# Changing a nanobody against a DUF1330 domain

The surface covered by the binder had two parts: a helical stretch mixing aromatic and polar side chains, and a neighbouring strand with backbone groups available for hydrogen bonding. It belonged to a DUF1330 domain-containing protein from a Leptospiraceae bacterium, and the binder was a 126-residue nanobody. All structures and binding outcomes here were computed, not measured.

Target sequence: MFMLYILVKLRIHADRLSEFEEYEERALSILRKHGGNLLYRLRPAREARTNNAHGFLDAEQNTEMITEIHLLHFPDYDSFQRYGQCPEKERLQAERDLIIAHTDIQLCNALQRPPF

Starting binder sequence: QVQLVESGGGLVQAGGSLRLSCAASGRTSSLYIMGWFRQAQGKEREFVATIKWSDGSTYYTNSVKGRFTISRDDATNTVYLQMNSLKPEDTAIYYCAATSFTLSGGLQYPELYNYWGQGTQVTVSS

In silico complex, binder last:
Amino acid sequence: MFMLYILVKLRIHADRLSEFEEYEERALSILRKHGGNLLYRLRPAREARTNNAHGFLDAEQNTEMITEIHLLHFPDYDSFQRYGQCPEKERLQAERDLIIAHTDIQLCNALQRPPF
Amino acid sequence: QVQLVESGGGLVQAGGSLRLSCAASGRTSSLYIMGWFRQAQGKEREFVATIKWSDGSTYYTNSVKGRFTISRDDATNTVYLQMNSLKPEDTAIYYCAATSFTLSGGLQYPELYNYWGQGTQVTVSS
């Protein structure tokens, strides 16, 4: 059985974090229905809440993004493909597009431990 | 639910040009990115180019930048790959691919593409 590990970096509109939490709960339900799991949900430690907490935002943009890093797992490629094709995921897409500005994905191999 | 049909492959001399077409049909409203991968004999399938439906932005693998252009026709749900200055190294089966995932990065991973065409052969002779 091949296992799929997927590292997802999300850039979320900071003024939509409460909407993101509600969206994410429904999105995770769909993910789990197709055998997927959210193993870790992380924010960068140095700016985990908002960029404006330290005054480093570009004053001319008047916008903020929150970065989240998610590690997903699927038991195999077919499960991940079925998740990608499911109609329930499509129904959430318009809402997702308003909440999440960017999605970067890396496919990852699990290592047992480094050689040293 | 979505069907992709490629056309336009063939035999061409080095330095020549070809245009590939990929027509999408079925439930195409669920598609967010379409593009092209290629597979040379004995090699792994590799990313060539993609275009996002939402804003028309394009992405290319380095070996084809400046030579290949991806474009789309919204009216017909068709994506084109204009291949200029072809080299023997471009010889491969070219596959149209599409994904329902909204991606800004990770476009090079074939596993993230949910729909695939059957492929069209491009042969570039020296």

Residues were numbered sequentially along each chain, not by an antibody scheme. At the start, the binder's CDR1 loop lay against target Pro87, Glu90 and Gln93, while CDR3 spanned the helical surface and the strand. A script chose each change and applied it to the running best.

## Candidate 1: p.Tyr113Asn

For p.Tyr113Asn, predicted binding to the target was lower. Binder Tyr113, in CDR3, had hydrogen-bonded to target Gln81 through its backbone. Asparagine could in principle do the same, so the ring may have supported the loop's shape, but the candidate could not be placed reliably enough to tell. The starting design remained the running best.

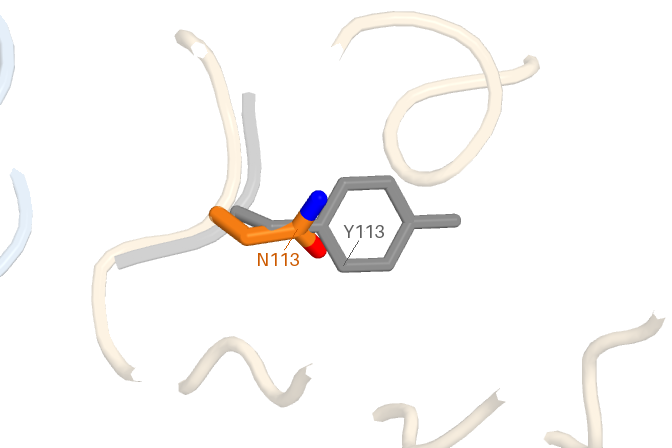
Close-up of p.Tyr113Asn laid onto the earlier pose, with the old side chain gray, the new one orange, and no target residue (blue in other close-ups) near enough to draw. These views use one predicted model apiece and draw its polar contacts as dashes; only those that persist from model to model count as bonds in the text.

## Candidate 2: p.Phe101Leu

Next came p.Phe101Leu. It made little difference to predicted binding. In CDR3, Phe101 had rested against target Phe80, Tyr83, Gly84 and Lys89, whereas the smaller leucine only grazed Phe80 and Lys89. Binder Thr102 gained packing against target Gln93 and a hydrogen bond to Arg96, which may have compensated. Phenylalanine was retained.

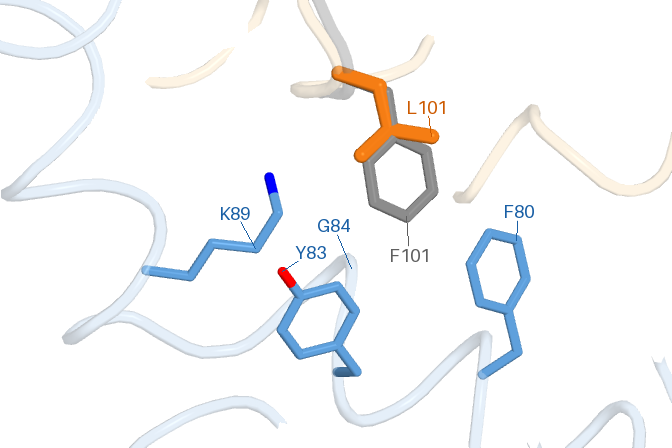
Close-up of p.Phe101Leu with target Phe80, Tyr83, Gly84 and Lys89.

## Candidate 3: p.Gly106Ile

Following p.Gly106Ile, predicted affinity decreased relative to the running best. Gly106 in CDR3 had made only faint contact with target Ile105, and the candidate had no dependable placement. A branched side chain may have crowded or stiffened the loop, though no contacts established this. The change was dropped.

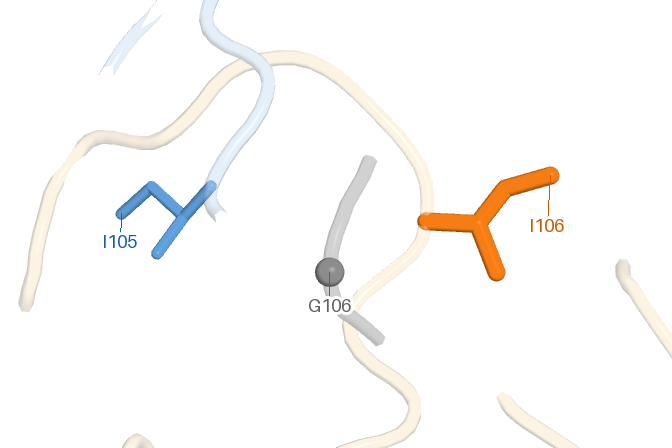
Close-up of p.Gly106Ile laid onto the earlier pose, with target Ile105.

## Candidate 4: p.Thr102Asp

Swapping in p.Thr102Asp left a much stronger predicted binder. Thr102 in CDR3 had hydrogen-bonded to target Gln93, while aspartate only brushed target Arg96 and Thr103. Hydrogen bonds appeared from binder Ser29 to target Glu90 and from binder Asn114 to target Gln81, and binder Tyr109 lost its packing against target Leu107.

Attraction to the positive Arg96 may have helped, but these contacts did not readily explain so large a gain. This candidate became the running best.

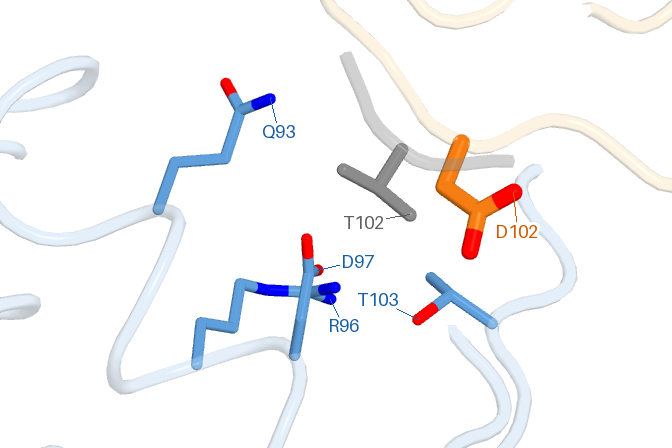
Close-up of p.Thr102Asp with target Gln93, Arg96, Asp97 and Thr103.

## Candidate 5: p.Asp102Tyr

For p.Asp102Tyr, computed binding was far lower. The small acidic side chain near target Arg96 and Thr103 gave way to a bulky neutral ring, and the binder's position became uncertain. Taken with the threonine result, this suggested a preference for a compact, negative residue, although size and charge were not separated. Asp102 stayed.

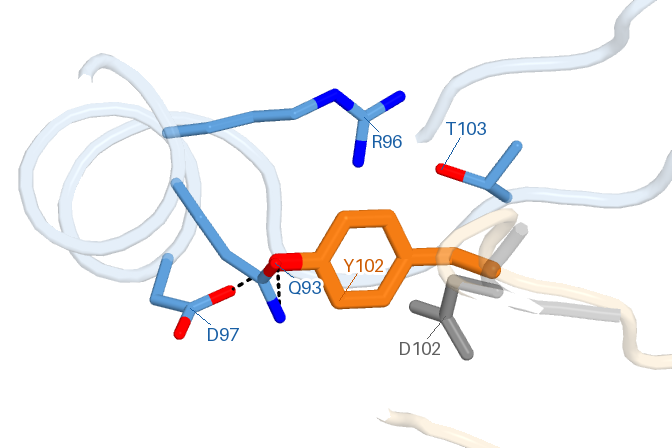
Close-up of p.Asp102Tyr with target Gln93, Arg96, Asp97 and Thr103.

## Candidate 6: p.Tyr32Ser

The next change was p.Tyr32Ser, in CDR1. It hurt predicted binding. Tyrosine had lain against target Gln93 and hydrogen-bonded to Asp97, but serine scarcely reached Gln93. Its hydroxyl probably sat too close to the backbone to replace tyrosine's. Binder Asn114 also lost its bond to target Gln81, while binder Tyr109 regained target Leu107. Tyr32 was kept.

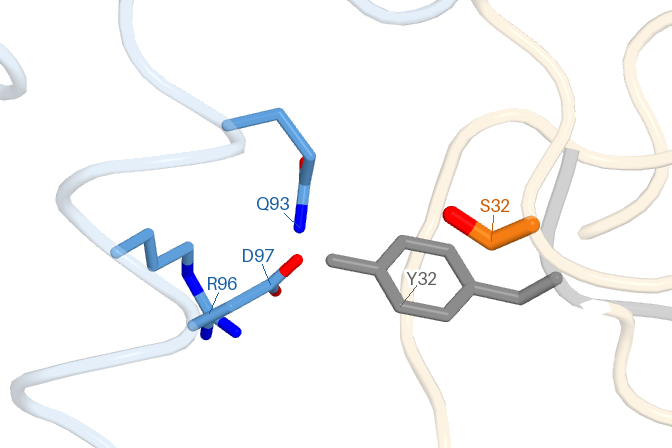
Close-up of p.Tyr32Ser with target Gln93, Arg96 and Asp97.

## Candidate 7: p.Tyr115Arg

Following p.Tyr115Arg, modelled affinity fell sharply against the running best. Either side chain at this CDR3 position packed against target Gln85, so the contact differences lay elsewhere. Binder Arg27, Tyr32 and Asn114 lost hydrogen bonds to the target's Gln85 backbone, Asp97 and Gln81, respectively, although binder Tyr109 recovered target Leu107. Replacing the ring with a flexible, charged chain may have unsettled both loops. The change was discarded.

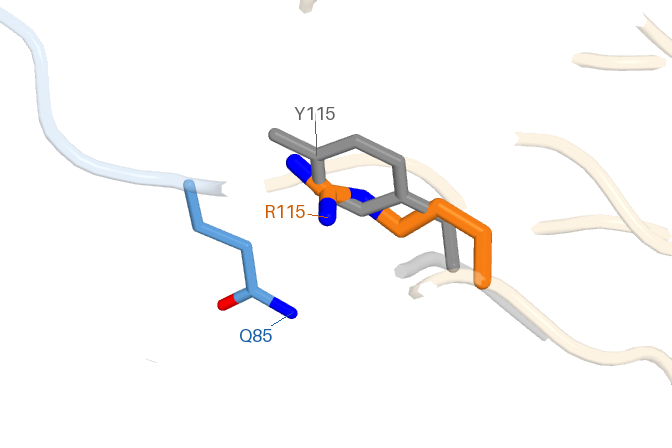
Close-up of p.Tyr115Arg with target Gln85.

## Candidate 8: p.Tyr32Trp

Swapping in p.Tyr32Trp gave a weaker predicted binder. Tryptophan lay against target Gln93 and Asp97 but lacked tyrosine's hydrogen bond to Asp97. As with serine, binder Asn114 lost its bond to target Gln81 and binder Tyr109 regained target Leu107. The smaller and larger replacements together suggested that this site favored a hydroxyl held at tyrosine's reach. The running best was unchanged.

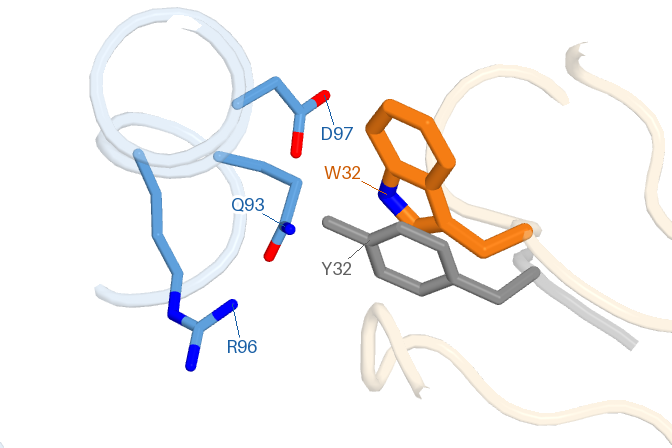
Close-up of p.Tyr32Trp with target Gln93, Arg96 and Asp97.

## Candidate 9: p.Asn114Phe

For p.Asn114Phe, predicted binding was higher. Asn114 in CDR3 had hydrogen-bonded to target Gln81 and packed against Gly84 and Gln85. Phenylalanine kept the position's backbone bond to Gln85 and settled against target Phe80, Gln81 and Gly84. Binder Tyr109 regained target Leu107, while hydrogen bonds were lost from binder Ser29 to target Glu90 and from the binder's Ser100 backbone to target Lys89.

Covering the nonpolar surface around Phe80 plausibly outweighed those polar losses. Phe114 joined Asp102 in the running best.

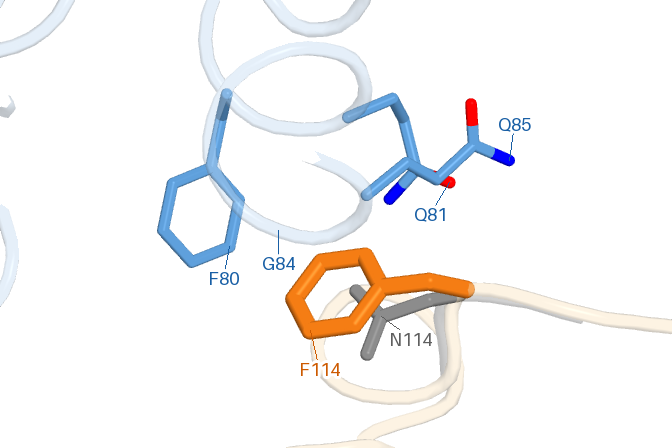
Close-up of p.Asn114Phe with target Phe80, Gln81, Gly84 and Gln85.

## Candidate 10: p.Gly105Asn

Then came p.Gly105Asn. It badly hurt modelled binding. In CDR3, the Gly105 backbone had paired with the backbone of target Thr103 and Ile105 and also bonded to Asp104. Asparagine merely skimmed target Ile105 and Gln106. Binder Ser104 exchanged its contacts with target His102 for a hydrogen bond to Asp104, and binder Asp102 no longer sat close to the like-charged target Asp97. A side chain here probably obstructed the close approach needed for backbone pairing. Glycine stayed.

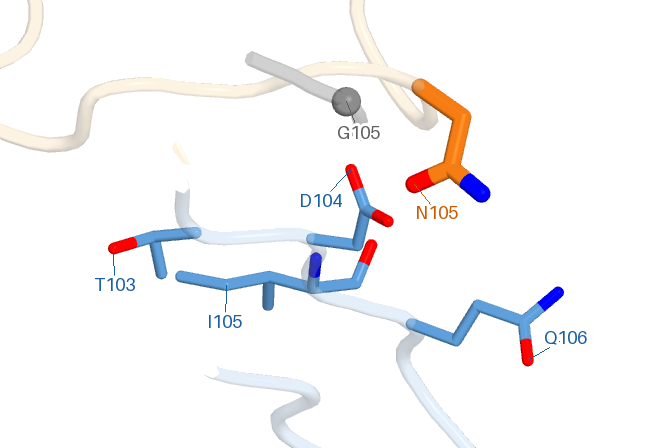
Close-up of p.Gly105Asn with target Thr103, Asp104, Ile105 and Gln106.

## Candidate 11: p.Ser104Ile

Following p.Ser104Ile, expected affinity dropped far below that of the running best. Isoleucine preserved this CDR3 position's packing against target His102 and backbone pairing with Thr103. Lacking a hydroxyl, it lost serine's side-chain bonds to His102 and the Thr103 backbone.

Binder Gly105 also lost its pairing with target Thr103, and binder Phe101 left target Tyr83, although binder Ser100 gained a bond to target Lys89. A small polar residue seemed to suit the strand better, and Ser104 was retained.

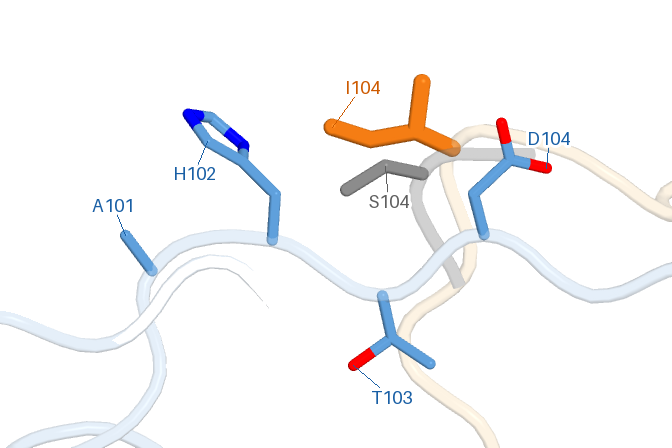
Close-up of p.Ser104Ile with target Ala101, His102, Thr103 and Asp104.

## Candidate 12: p.Tyr109Pro

Swapping in p.Tyr109Pro left a much weaker predicted binder. Tyr109 in CDR3 had covered target Gln106 and Leu107, whereas proline made no lasting contact. Binder Gly105 also lost its hydrogen bonds to the target strand, suggesting that proline's constrained backbone had reshaped the loop. New contacts, including a salt bridge from binder Asp102 to target Arg96, did not compensate. The change was dropped.

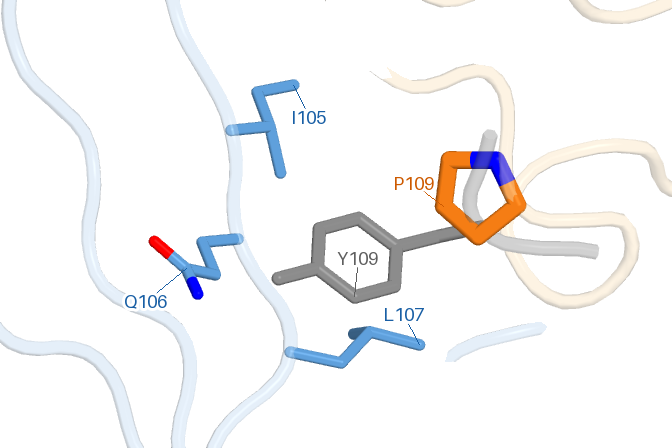
Close-up of p.Tyr109Pro with target Ile105, Gln106 and Leu107.

## Candidate 13: p.Ser100Thr

For p.Ser100Thr, computed binding was higher. Threonine kept this CDR3 position's hydrogen bond to the backbone of target Gly84 and added side-chain and backbone bonds to target Lys89. Binder Ser29 also recovered its bond to target Glu90. The extra methyl group may have held the hydroxyl and nearby backbone in a more useful orientation. Thr100 was carried forward with Asp102 and Phe114.

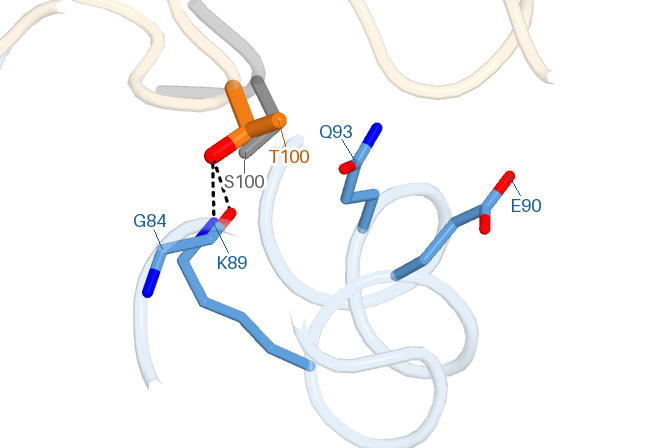
Close-up of p.Ser100Thr with target Gly84, Lys89, Glu90 and Gln93.

## Candidate 14: p.Glu111Asn

Next was p.Glu111Asn. It greatly weakened predicted binding. Glu111 in CDR3 had stretched across target Tyr77 and Leu107, with its backbone bonded to Gln81. The shorter asparagine lay against target Tyr77 and Gln81 and hydrogen-bonded to Asp78 and Gln81, but no longer packed against Leu107.

The binder shifted as well. Its Arg27 lost packing against target Pro87 and the salt bridge to Glu90, and its Ser29 lost the bond to Glu90. New contacts, such as binder Ser30 with target Asp97, apparently did not repay that displacement. Glu111 stayed.

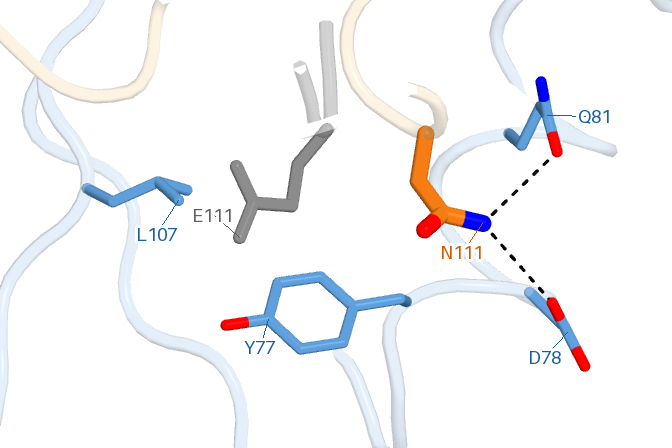
Close-up of p.Glu111Asn with target Tyr77, Asp78, Gln81 and Leu107.

## Candidate 15: p.Gly105Asn

Following p.Gly105Asn, now on the running best containing Thr100, predicted affinity decreased steeply. Asparagine lay against target Asp104 and hydrogen-bonded to the Ile105 backbone, and binder Leu112 gained contact with target Leu107. Glycine's backbone pairing was nevertheless lost again, which suggested that side-chain contacts were a poor substitute for it. The change was not kept.

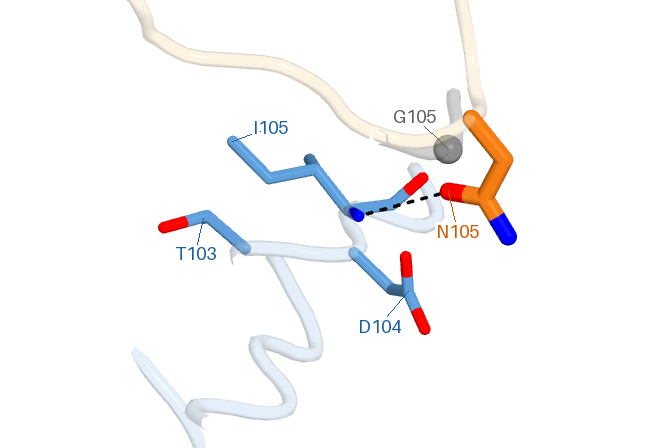
Close-up of p.Gly105Asn with target Thr103, Asp104 and Ile105.

## Candidate 16: p.Phe101Trp

Swapping in p.Phe101Trp produced a far weaker predicted binder. Tryptophan retained packing against target Phe80, Tyr83 and Ile105 but lost Lys89. In CDR1, Arg27 lost contact with target Pro87, and Ser29 and Ser30 with target Glu90, although binder Tyr115 gained a bond to Glu90. Since leucine had been tolerated, excess bulk dislodging CDR1 was a plausible cause. Phe101 was retained.

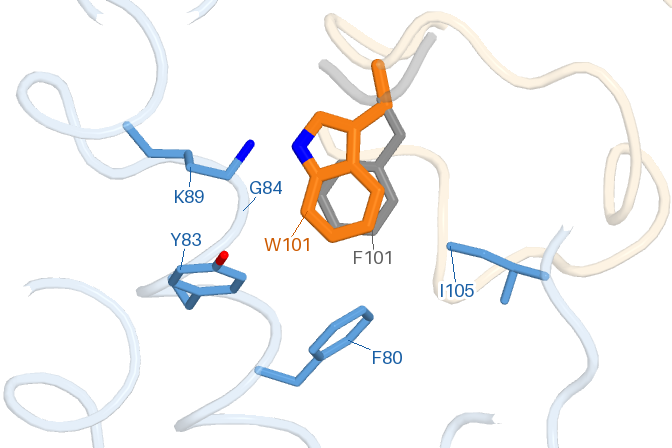
Close-up of p.Phe101Trp with target Phe80, Tyr83, Gly84, Lys89 and Ile105.

## The final design and the target's preferences

The overall best was candidate 13, carrying p.Ser100Thr, p.Thr102Asp and p.Asn114Phe. Its predicted binding was far better than the start's, and its interface was modelled with confidence.

Final binder sequence: QVQLVESGGGLVQAGGSLRLSCAASGRTSSLYIMGWFRQAQGKEREFVATIKWSDGSTYYTNSVKGRFTISRDDATNTVYLQMNSLKPEDTAIYYCAATTFDLSGGLQYPELYFYWGQGTQVTVSS

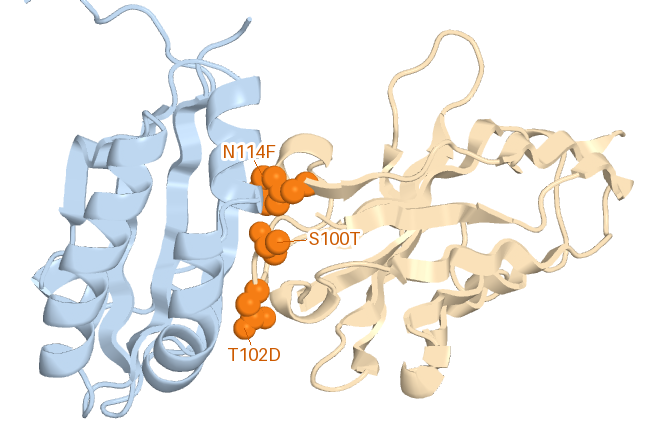
The whole final complex, with the target pale blue, the binder pale orange and the side chains that differ from the start as orange spheres.

Along the target strand, the predictions favored close backbone pairing, with a small hydroxyl side chain at binder position 104, glycine at 105 and 106, and tyrosine over proline at 109. On the helical surface, they favored binder Phe114 and a moderately sized hydrophobic residue at 101 around target Phe80, with binder Thr100 bonding to target Gly84 and Lys89. Aspartate was preferred at binder position 102 despite the nearby negative charge of target Asp97, for reasons the contacts left unclear.

The predictions also favored keeping binder Tyr32 within bonding reach of target Asp97, and preserving binder Glu111, Tyr113 and Tyr115. They argued against adding bulk at binder positions 101, 102 and 104 to 106, and against gaining local contacts at the expense of strand pairing or of CDR1's overall seating on target Pro87 and Glu90.